Client: A lysine on one of the target's strands stands out at this site. The target is a capsid protein from Streptococcus, or possibly one domain of it, and the binder is an antibody Fv.

Target: MDFLQRLKDSINQIPDLPFKMKVGYLDDSESLVVYTLPNSAVKREYYDGTKELTLNLEIAIKSQDGQMAEATLWSISSHLESLTELVSSDDSFTFEDIEVASRPFVNAVHERGWLVFLLNAKANITQFKKEKQK

Starting binder: VH: QVQLQQSGPELVRPGVSVKISCKGSGHDINAFYSHWVRQSHVKSLEWIGVILPRLDVANYNQRFKGKATMTVDKSSSTAYLELARLTSEDSAIYYCSRTYEDVNETKSYWGQGTTLTVSS VL: DIMLTQSPLSLPVSLGDQASISCRSSQGLLDRSGNTFLEWYLQKPGQSPKLLIYKVSNRASGVPDRFSGSGSGTDFILKISRVEAEDLGVYYCFQQQSFQPTFGGGTKLEIK

Computed backbone of the complex, before any changes:
């Protein structure tokens, strides 16, 4: 299910993004990432196996420039608040909406002046059943 | 249900180190912030620091830098607090706490506390 | 560091009374997004602290609605509309607005 890749691509179209988002986790240098948290929930399941899901998402930015990092998450938050459409490339999901936390930032100071800022979101999607493999 | 179980009481001499553990059950530690807090008669509650296991980042109270080292073993859902060069001023009850936060809510869970006595 | 000053240090009450506990910060607690990360904890005798209120006014799960939080800027208040025996203990405010979170000194709620 290609939701995170489509979300990343949408965010990477923000005109003034200082560097590209990737799907995954932070590395040793400046990075901007998105990933799912473990607490996704099934809101509803249908007889054909279709599921309405809430995905818990986290965006993390690591930088030595705290003002730029914070401003970047503000830009992403504004983009997500206005997002009405994400189209799956393989028809594996449909997008309903995304909620962004009231911009809560939880700061963690990494050694040697690296800062990590976080943005949490919940995406509501419909996932279509995959056939079981033989 | 989330439960946190800390290691037992410690009675030690000044100058040594001690390592306190906090084992969790009923949750995925990667979804949580892991905090350490101590409580003494003199200073009441003091925040020691936070570690975020999913990103392997930590933030320490400046007063505990060089004194405290936080680590996590994700596979056993266990957080550790190591305290170095202990003095009588480090005698306190040490708590672990794990917090979960999303757009809708904040949840907080605490261990039972570990009493550390540093006898002169 | 942001200092949190609680008052009173001790609050004797009768069961059924209303109680108010003050927390004053040395700096305003507001980020660029308008969020205020101030929490209230209760520590009952012989127990670990327990979260009551987060973000000034939101009750944690399982916390009775007789507890309410309010305030802004530097001044914050926890109110208990009708004190019960299970409410006795020490109340702490806690801020996570800065990279150096701090607790208030505590307010002991006790029977007269």
């Amino acid at each position: 299910m290609d939701f995170l890749q489509r979300l990343k691509d949408s965010i990477n179209q923000i005109p003034d993004l200082p560097f590209k988002m990737k799907v995954g986790y932070l590395d040793d240098s400046e990075s901007l990432v998105v990933y799912t948290l473990p607490n996704s929930a099934v809101k509803r399941e249908y007889y054909d196996g279709t599921k309405e899901l809430t995905l818990n998402l986290e965006i993390a930015i690591k930088s030595q420039d705290g003002q730029m990092a914070e401003a970047t998450l503000w830009s992403i938050s504004s983009h997500l608040e206005s997002l009405t459409e994400l189209v799956s490339s393989d028809d594996s999901f449909t997008f309903e909406d995304i909620e962004v936390a009231s911009r809560p930032f939880v700061n963690a100071v990494h050694e040697r002046g690296w800062l990590v800022f976080l943005l949490n979101a919940k995406a509501n999607i419909t996932q279509f059943k995959k056939e079981k493999q033989k | 249900q989330v439960q946190l179980q800390q290691s037992g009481p410690e009675l030690v001499r000044p100058g040594v180190s001690v390592k306190i553990s906090c084992k969790g059950s009923g949750h995925d530690i990667n979804a949580f912030y892991s905090h350490w807090v101590r409580q003494s008669h003199v200073k009441s509650l003091e925040w020691i620091g936070v570690i975020l296991p999913r990103l392997d980042v930590a933030n320490y109270n400046q007063r505990f830098k060089g004194k405290a080292t936080m680590t996590v073993d994700k596979s056993s859902s266990t957080a550790y607090l190591e305290l170095a060069r202990l003095t009588s001023e480090d005698s306190a009850i040490y708590y672990c706490s794990r917090t979960y936060e999303d757009v809708n809510e904040t949840k907080s869970y605490w261990g039972q506390g570990t009493t550390l006595t540093v006898s002169s | 560091d942001i200092m949190l000053t609680q008052s009173p240090l001790s609050l004797p009450v009768s069961l059924g009374d209303q109680a108010s506990i003050s927390c004053r910060s040395s700096q305003g607690l507001l980020d660029r997004s308008g969020n205020t990360f101030l929490e209230w904890y209760l520590q009952k005798p012989g127990q670990s602290p327990k979260l009551l209120i987060y973000k000034v006014s939101n009750r944690a799960s399982g916390v009775p609605d007789r507890f309410s939080g309010s305030g802004s800027g530097t001044d914050f208040i926890l109110k208990i509309s009708r004190v019960e025996a299970e409410d006795l203990g020490v109340y702490y405010c806690f801020q996570q607005q800065s990279f150096q979170p701090t607790f208030g000194g505590g307010t002991k709620l006790e029977i007269k």

Consultant: Every structure and binding outcome here is a computer prediction, with nothing measured. Numbering runs sequentially along each chain. I label binder residues heavy or light; the rest are the target's.

Client: Heavy Leu55, in CDR-H2, rests against Leu26 and Tyr35. Is predicted binding better after heavy p.Leu55Ala?

Consultant: No, it's far worse, with no reliable pose. Alanine is probably too short to cover that hydrophobic patch.

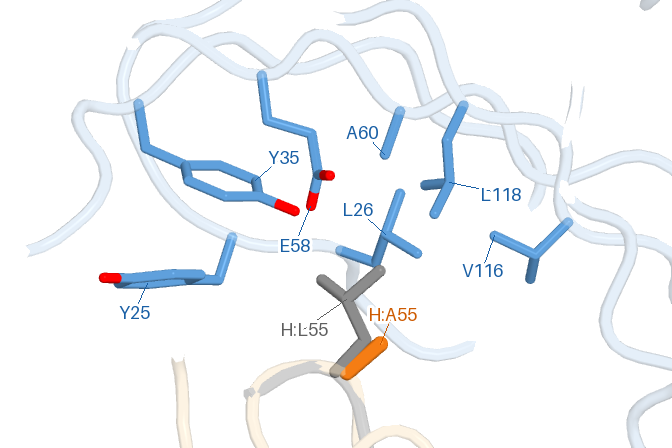
Heavy p.Leu55Ala overlaid on the earlier pose near Leu26 and Tyr35, with the old side chain gray, the new one orange and target residues blue. The close-ups each come from a single predicted structure, whose polar contacts are dashed; only those that persist from model to model count as bonds in the text.

Client: Heavy Asp28 touches Pro38, heavy Tyr100 touches Asn39, and heavy Asp56 has no steady partner. Would heavy p.Asp28Met/p.Asp56Tyr/p.Tyr100Asp tighten or loosen the grip?

Consultant: Loosen it greatly, the prediction says. No dependable complex emerges, so I can't single out a replacement.

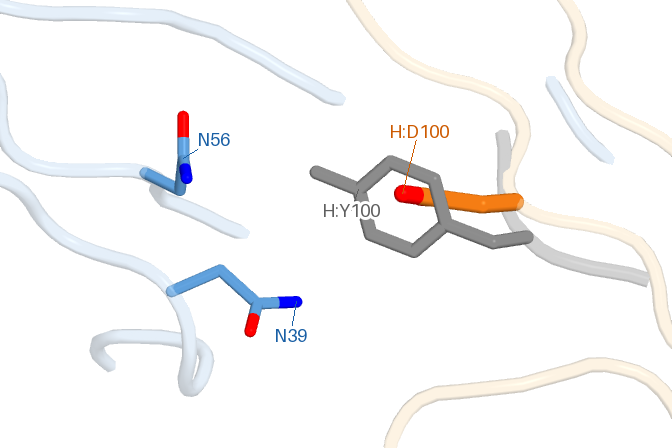
Heavy p.Tyr100Asp with target Asn39 and Asn56.

Client: Heavy Leu52 only grazes Leu118. With heavy p.Leu52Phe, would the complex be more or less stable?

Consultant: Much less stable, as modelled, and without a convincing pose. The rigid ring may crowd the interface or distort CDR-H2.

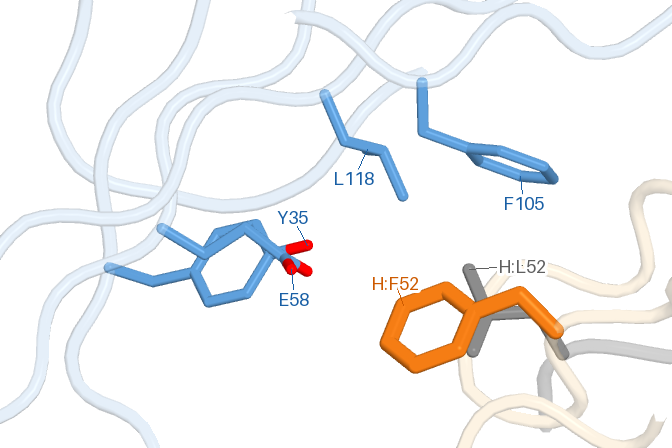
Heavy p.Leu52Phe with target Phe105 and Leu118.

Client: Heavy Leu55 meets Leu26 and Tyr35, heavy Asn59 meets Ala108 and Val109, and light Phe99 meets Asn107, Leu115 and Phe117. True or false: heavy p.Leu55Met/p.Asn59Gly with light p.Phe99Tyr would cost binding.

Consultant: True, a large loss is predicted. The methionine keeps leucine's partners, but the glycine hardly reaches the target, the tyrosine lets go of Asn107, and heavy Asn104 loses its hydrogen bond to Lys122. Any of these might contribute.

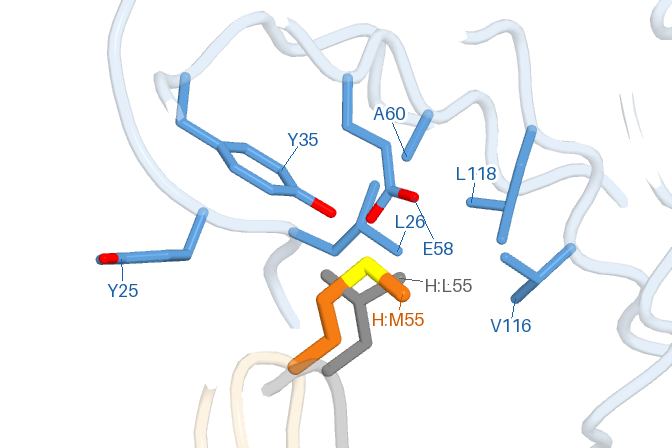
Heavy p.Leu55Met with target Leu26 and Tyr35.

Client: Heavy Val57 brushes Val116, heavy Asn59 touches Ala108 and Val109, and heavy Val103 sits against Val100, Ala121 and Lys122. Does heavy p.Val57Trp/p.Asn59Leu/p.Val103Thr bind more tightly than the baseline, our best design so far?

Consultant: No; computed binding is far weaker, with no trustworthy pose. The tryptophan's bulk or the threonine's polarity could be at fault, but neither is isolated.

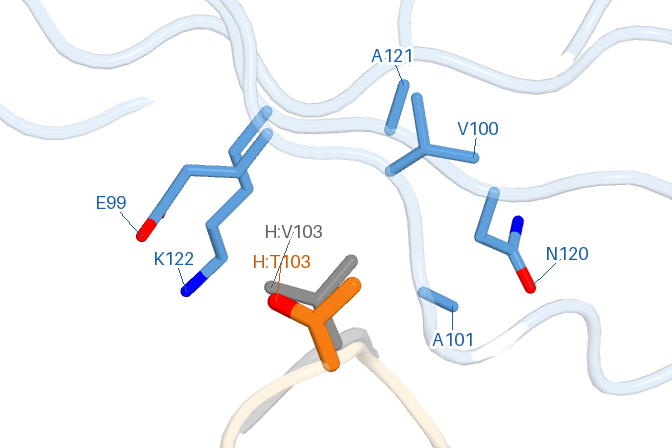
Heavy p.Val103Thr overlaid on the earlier pose near target Val100, Ala121 and Lys122.

Client: Heavy Ala31, in CDR-H1, touches just Pro38. Does heavy p.Ala31Trp favour binding or disfavour it?

Consultant: The prediction favours it, so this becomes the baseline. The indole spreads across Tyr35, Leu37 and Pro38, probably burying nonpolar surface that alanine leaves open. Other contacts shift too: heavy Leu55 gains Ala60 and Leu118, while heavy Asp102 loses its salt bridge to Lys122.

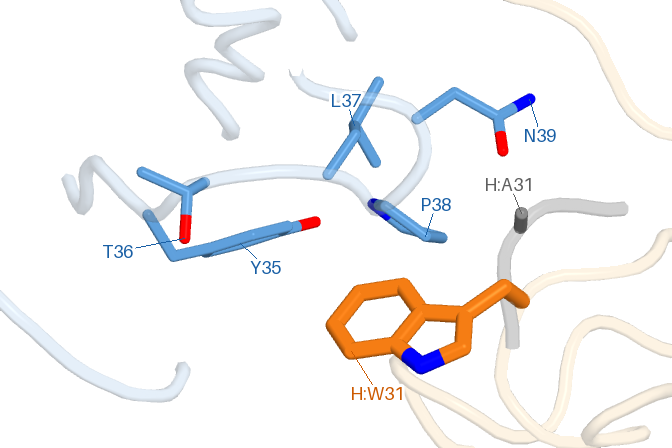
Heavy p.Ala31Trp with target Tyr35, Leu37 and Pro38.

Client: Heavy Tyr33 now skims Phe105, Asn107 and Leu118, heavy Asn59 touches Ala108, and heavy Val103 contacts Ala101, Asn120, Ala121 and Lys122. Is binding better after heavy p.Tyr33Ser/p.Asn59Arg/p.Val103Ile?

Consultant: No, it's predicted to be much worse. With no reliable pose, the contacts offer no explanation.

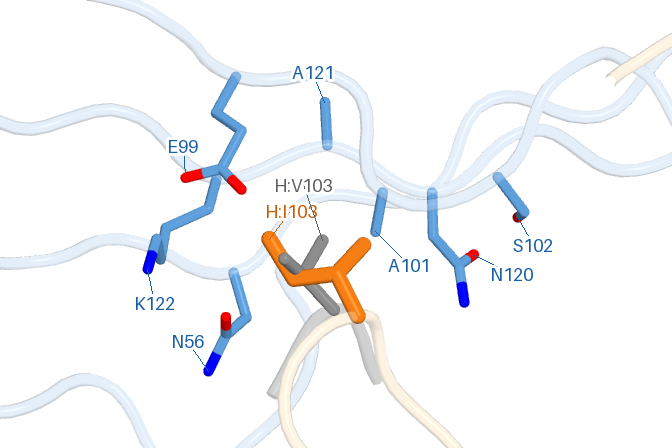
Heavy p.Val103Ile overlaid on the earlier pose near target Ala101, Asn120 and Lys122.

Client: Heavy Leu52 grazes Asn107 and Leu118, and heavy Glu101 grazes Leu37 and Asn120. Heavy Asn104 hydrogen-bonds to Lys122, and light Phe37 leans on Phe105. Would heavy p.Leu52Ile/p.Glu101Gln/p.Asn104Asp with light p.Phe37Tyr tighten or loosen the grip?

Consultant: Tighten it, by prediction, and all four carry forward. Heavy Asp104 forms a salt bridge with Lys122, and light Tyr37 adds a hydrogen bond to the Arg103 backbone. The glutamine stays marginal, and the isoleucine has no steady contact. Restoring an acidic partner for the lysine plausibly helps, though the credit belongs to the set.

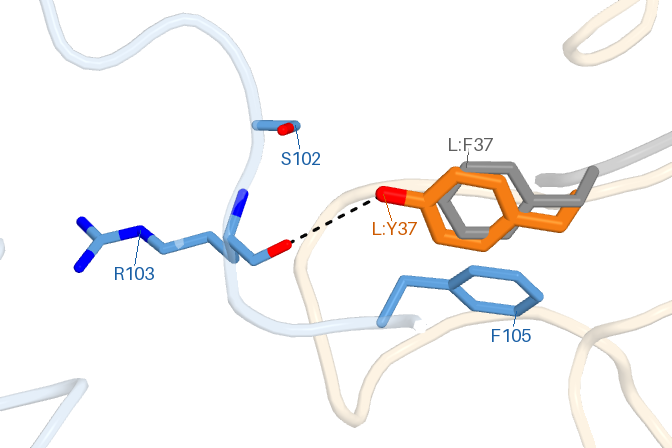
Light p.Phe37Tyr with target Arg103 and Phe105.

Client: Heavy Trp31 covers Tyr25, Tyr35, Leu37 and Pro38, and heavy Asp104 pairs with Lys122. Heavy Asn59 brushes Asn107 and Ala108, while heavy Ile52 has no steady partner. With heavy p.Trp31Gln/p.Ile52Lys/p.Asn59His/p.Asp104Tyr, would the complex be more or less stable?

Consultant: Far less stable in the model, which settles on no credible pose. Giving up both the indole and the salt bridge is a plausible cause, though the other replacements may matter.

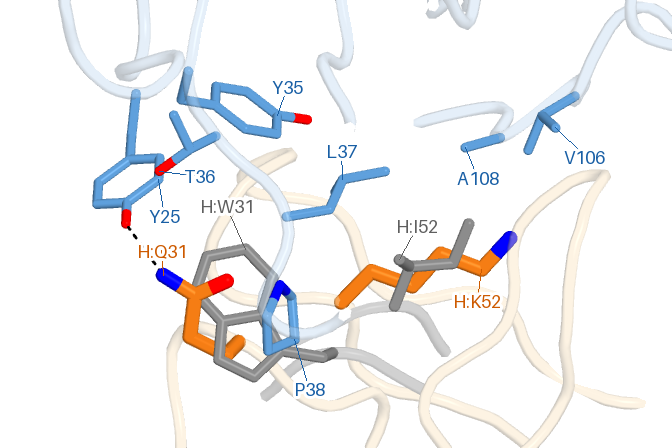
Heavy p.Trp31Gln/p.Ile52Lys with target Tyr35, Pro38, Val106 and Ala108.

Client: Heavy Tyr33 skims Glu58 and Leu118, and heavy Ala58 skims Val109 and His110. Light Tyr37 touches Phe105 and bonds to the Arg103 backbone. True or false: heavy p.Tyr33Asp/p.Ala58Ile with light p.Tyr37Phe would cost binding.

Consultant: False; it gains predicted binding and becomes the baseline. The aspartate has no steady contact, the isoleucine remains peripheral, and the phenylalanine gives up the hydrogen bond. Light Arg32 gains packing against Glu70, but the contacts don't really explain the improvement.

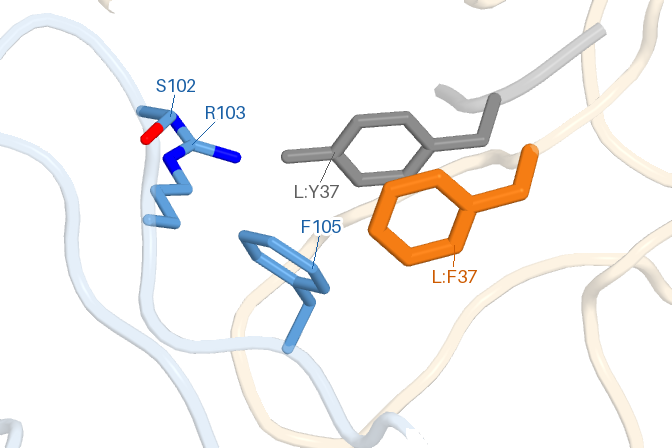
Light p.Tyr37Phe with target Arg103 and Phe105.

Client: Heavy Val103, in CDR-H3, still nestles against Ala101, Asn120, Ala121 and Lys122. Does heavy p.Val103Asp bind more tightly than the baseline?

Consultant: No; modelled binding is weaker. The aspartate makes a salt bridge to Lys122 but loses the other partners. The lysine already has heavy Asp104, so another acid probably can't repay the lost packing.

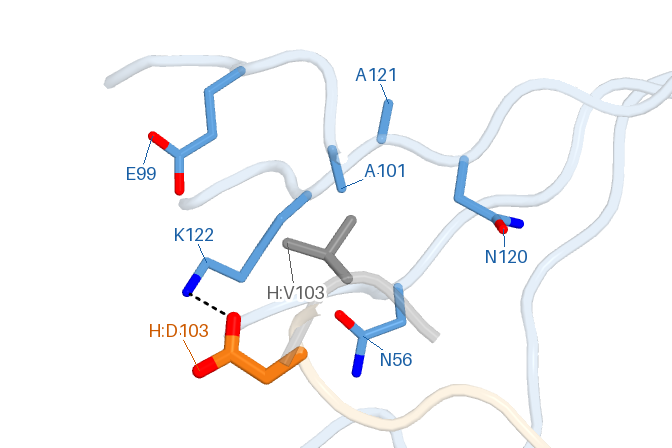
Heavy p.Val103Asp with target Ala101, Asn120, Ala121 and Lys122.

Client: Heavy Trp31 lies across Tyr25, Tyr35, Leu37 and Pro38, and heavy Ile58 brushes Val109 and His110. Heavy Asp33 and heavy Ser34 lack steady partners. Does heavy p.Trp31Ala/p.Asp33Tyr/p.Ser34Asp/p.Ile58Ala favour binding or disfavour it?

Consultant: It disfavours predicted binding. Heavy Tyr33 reaches Val106 and Leu118, heavy Ala58 makes a backbone hydrogen bond with Val109, and heavy Asp34 finds no partner. But heavy Ala31 keeps only Pro38, and heavy Leu55 and heavy Val57 leave Val116. Losing the tryptophan is my main suspect, since it helps when introduced alone.

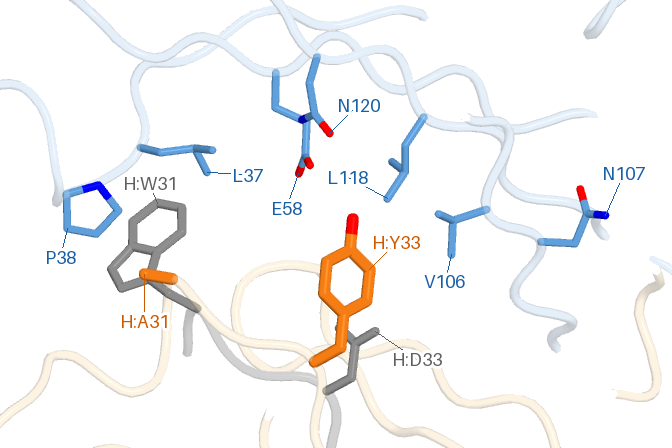
Heavy p.Trp31Ala/p.Asp33Tyr with target Leu37, Pro38, Val106 and Leu118.

Client: Light Phe37, in CDR-L1, makes only faint contact with Phe105. Is binding better after light p.Phe37Tyr alone?

Consultant: Not better; the prediction is about unchanged, and the baseline stays. The tyrosine lies against Ser102, Arg103 and Pro104 to no evident benefit. Either ring seems acceptable, which suggests this position drives neither earlier gain.

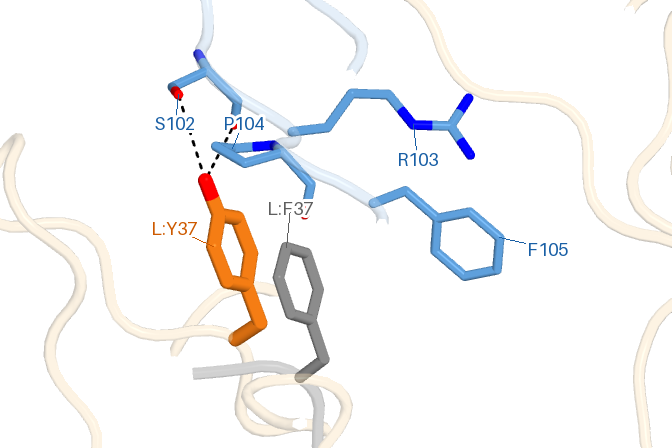
Light p.Phe37Tyr with target Ser102, Arg103, Pro104 and Phe105.

Client: Heavy Ile58 just brushes Val109 and His110. Would heavy p.Ile58Leu tighten or loosen the grip?

Consultant: Neither, likely, going by the prediction, so isoleucine stays. Leucine only skims Asn107, Ala108 and Val109, and branching probably matters little at such a loose contact.

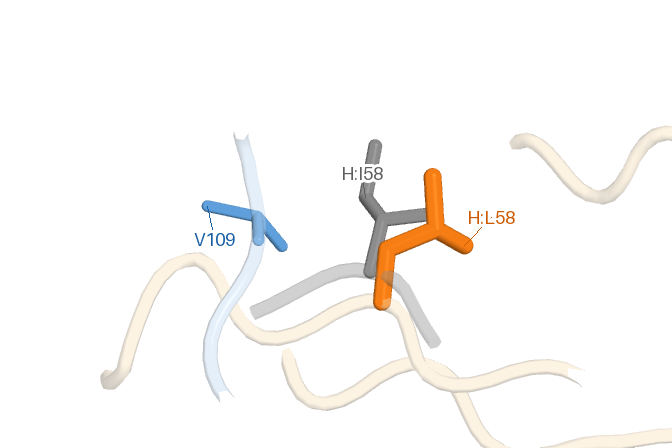
Heavy p.Ile58Leu with target Val109.

Client: Which design comes out best overall?

Consultant: The current baseline, carrying heavy p.Ala31Trp/p.Tyr33Asp/p.Leu52Ile/p.Ala58Ile/p.Glu101Gln/p.Asn104Asp and the original light chain. Its interface is confidently modelled, and its predicted binding is far better than the starting design's.

Final binder: VH: QVQLQQSGPELVRPGVSVKISCKGSGHDINWFDSHWVRQSHVKSLEWIGVIIPRLDVINYNQRFKGKATMTVDKSSSTAYLELARLTSEDSAIYYCSRTYQDVDETKSYWGQGTTLTVSS VL: DIMLTQSPLSLPVSLGDQASISCRSSQGLLDRSGNTFLEWYLQKPGQSPKLLIYKVSNRASGVPDRFSGSGSGTDFILKISRVEAEDLGVYYCFQQQSFQPTFGGGTKLEIK

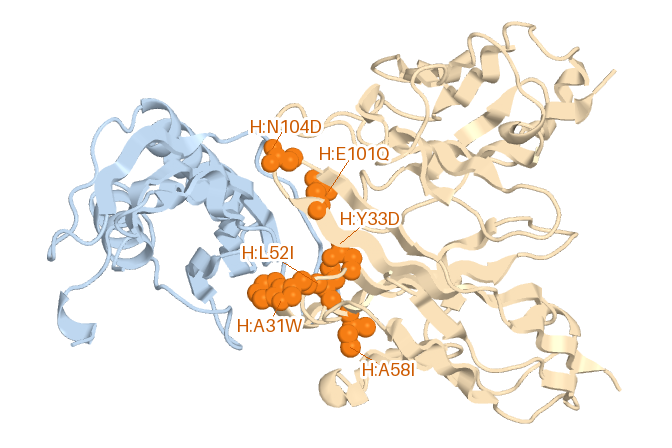
The whole final complex, target pale blue and binder pale orange, with side chains that differ from the start as orange spheres.

Client: So what does this target want from a binder?

Consultant: The predictions favour nonpolar coverage of its strands and neighbouring loops. The clearest evidence supports tryptophan at heavy 31, over Tyr25, Tyr35, Leu37 and Pro38; leucine at heavy 55, against Leu26, Val116 and Leu118; and valine at heavy 103, beside Ala101 and Ala121.

Salt bridges accompany that packing, though none is isolated: heavy Asp104 with Lys122, heavy Arg54 with Glu58, and light Arg32 with Glu70. Heavy Tyr100 against Pro38 and Asn39, and light Phe99 against Val106, Ala108 and Leu115, add aromatic contact.

The predictions tolerate either ring at light 37 and leucine or isoleucine at heavy 58. They disfavour alanine at heavy 55, phenylalanine at heavy 52, and trading the packing at heavy 103 for an acid. Every variant replacing heavy Asn59 also fares much worse, but always alongside other replacements, so keeping it is only a precaution.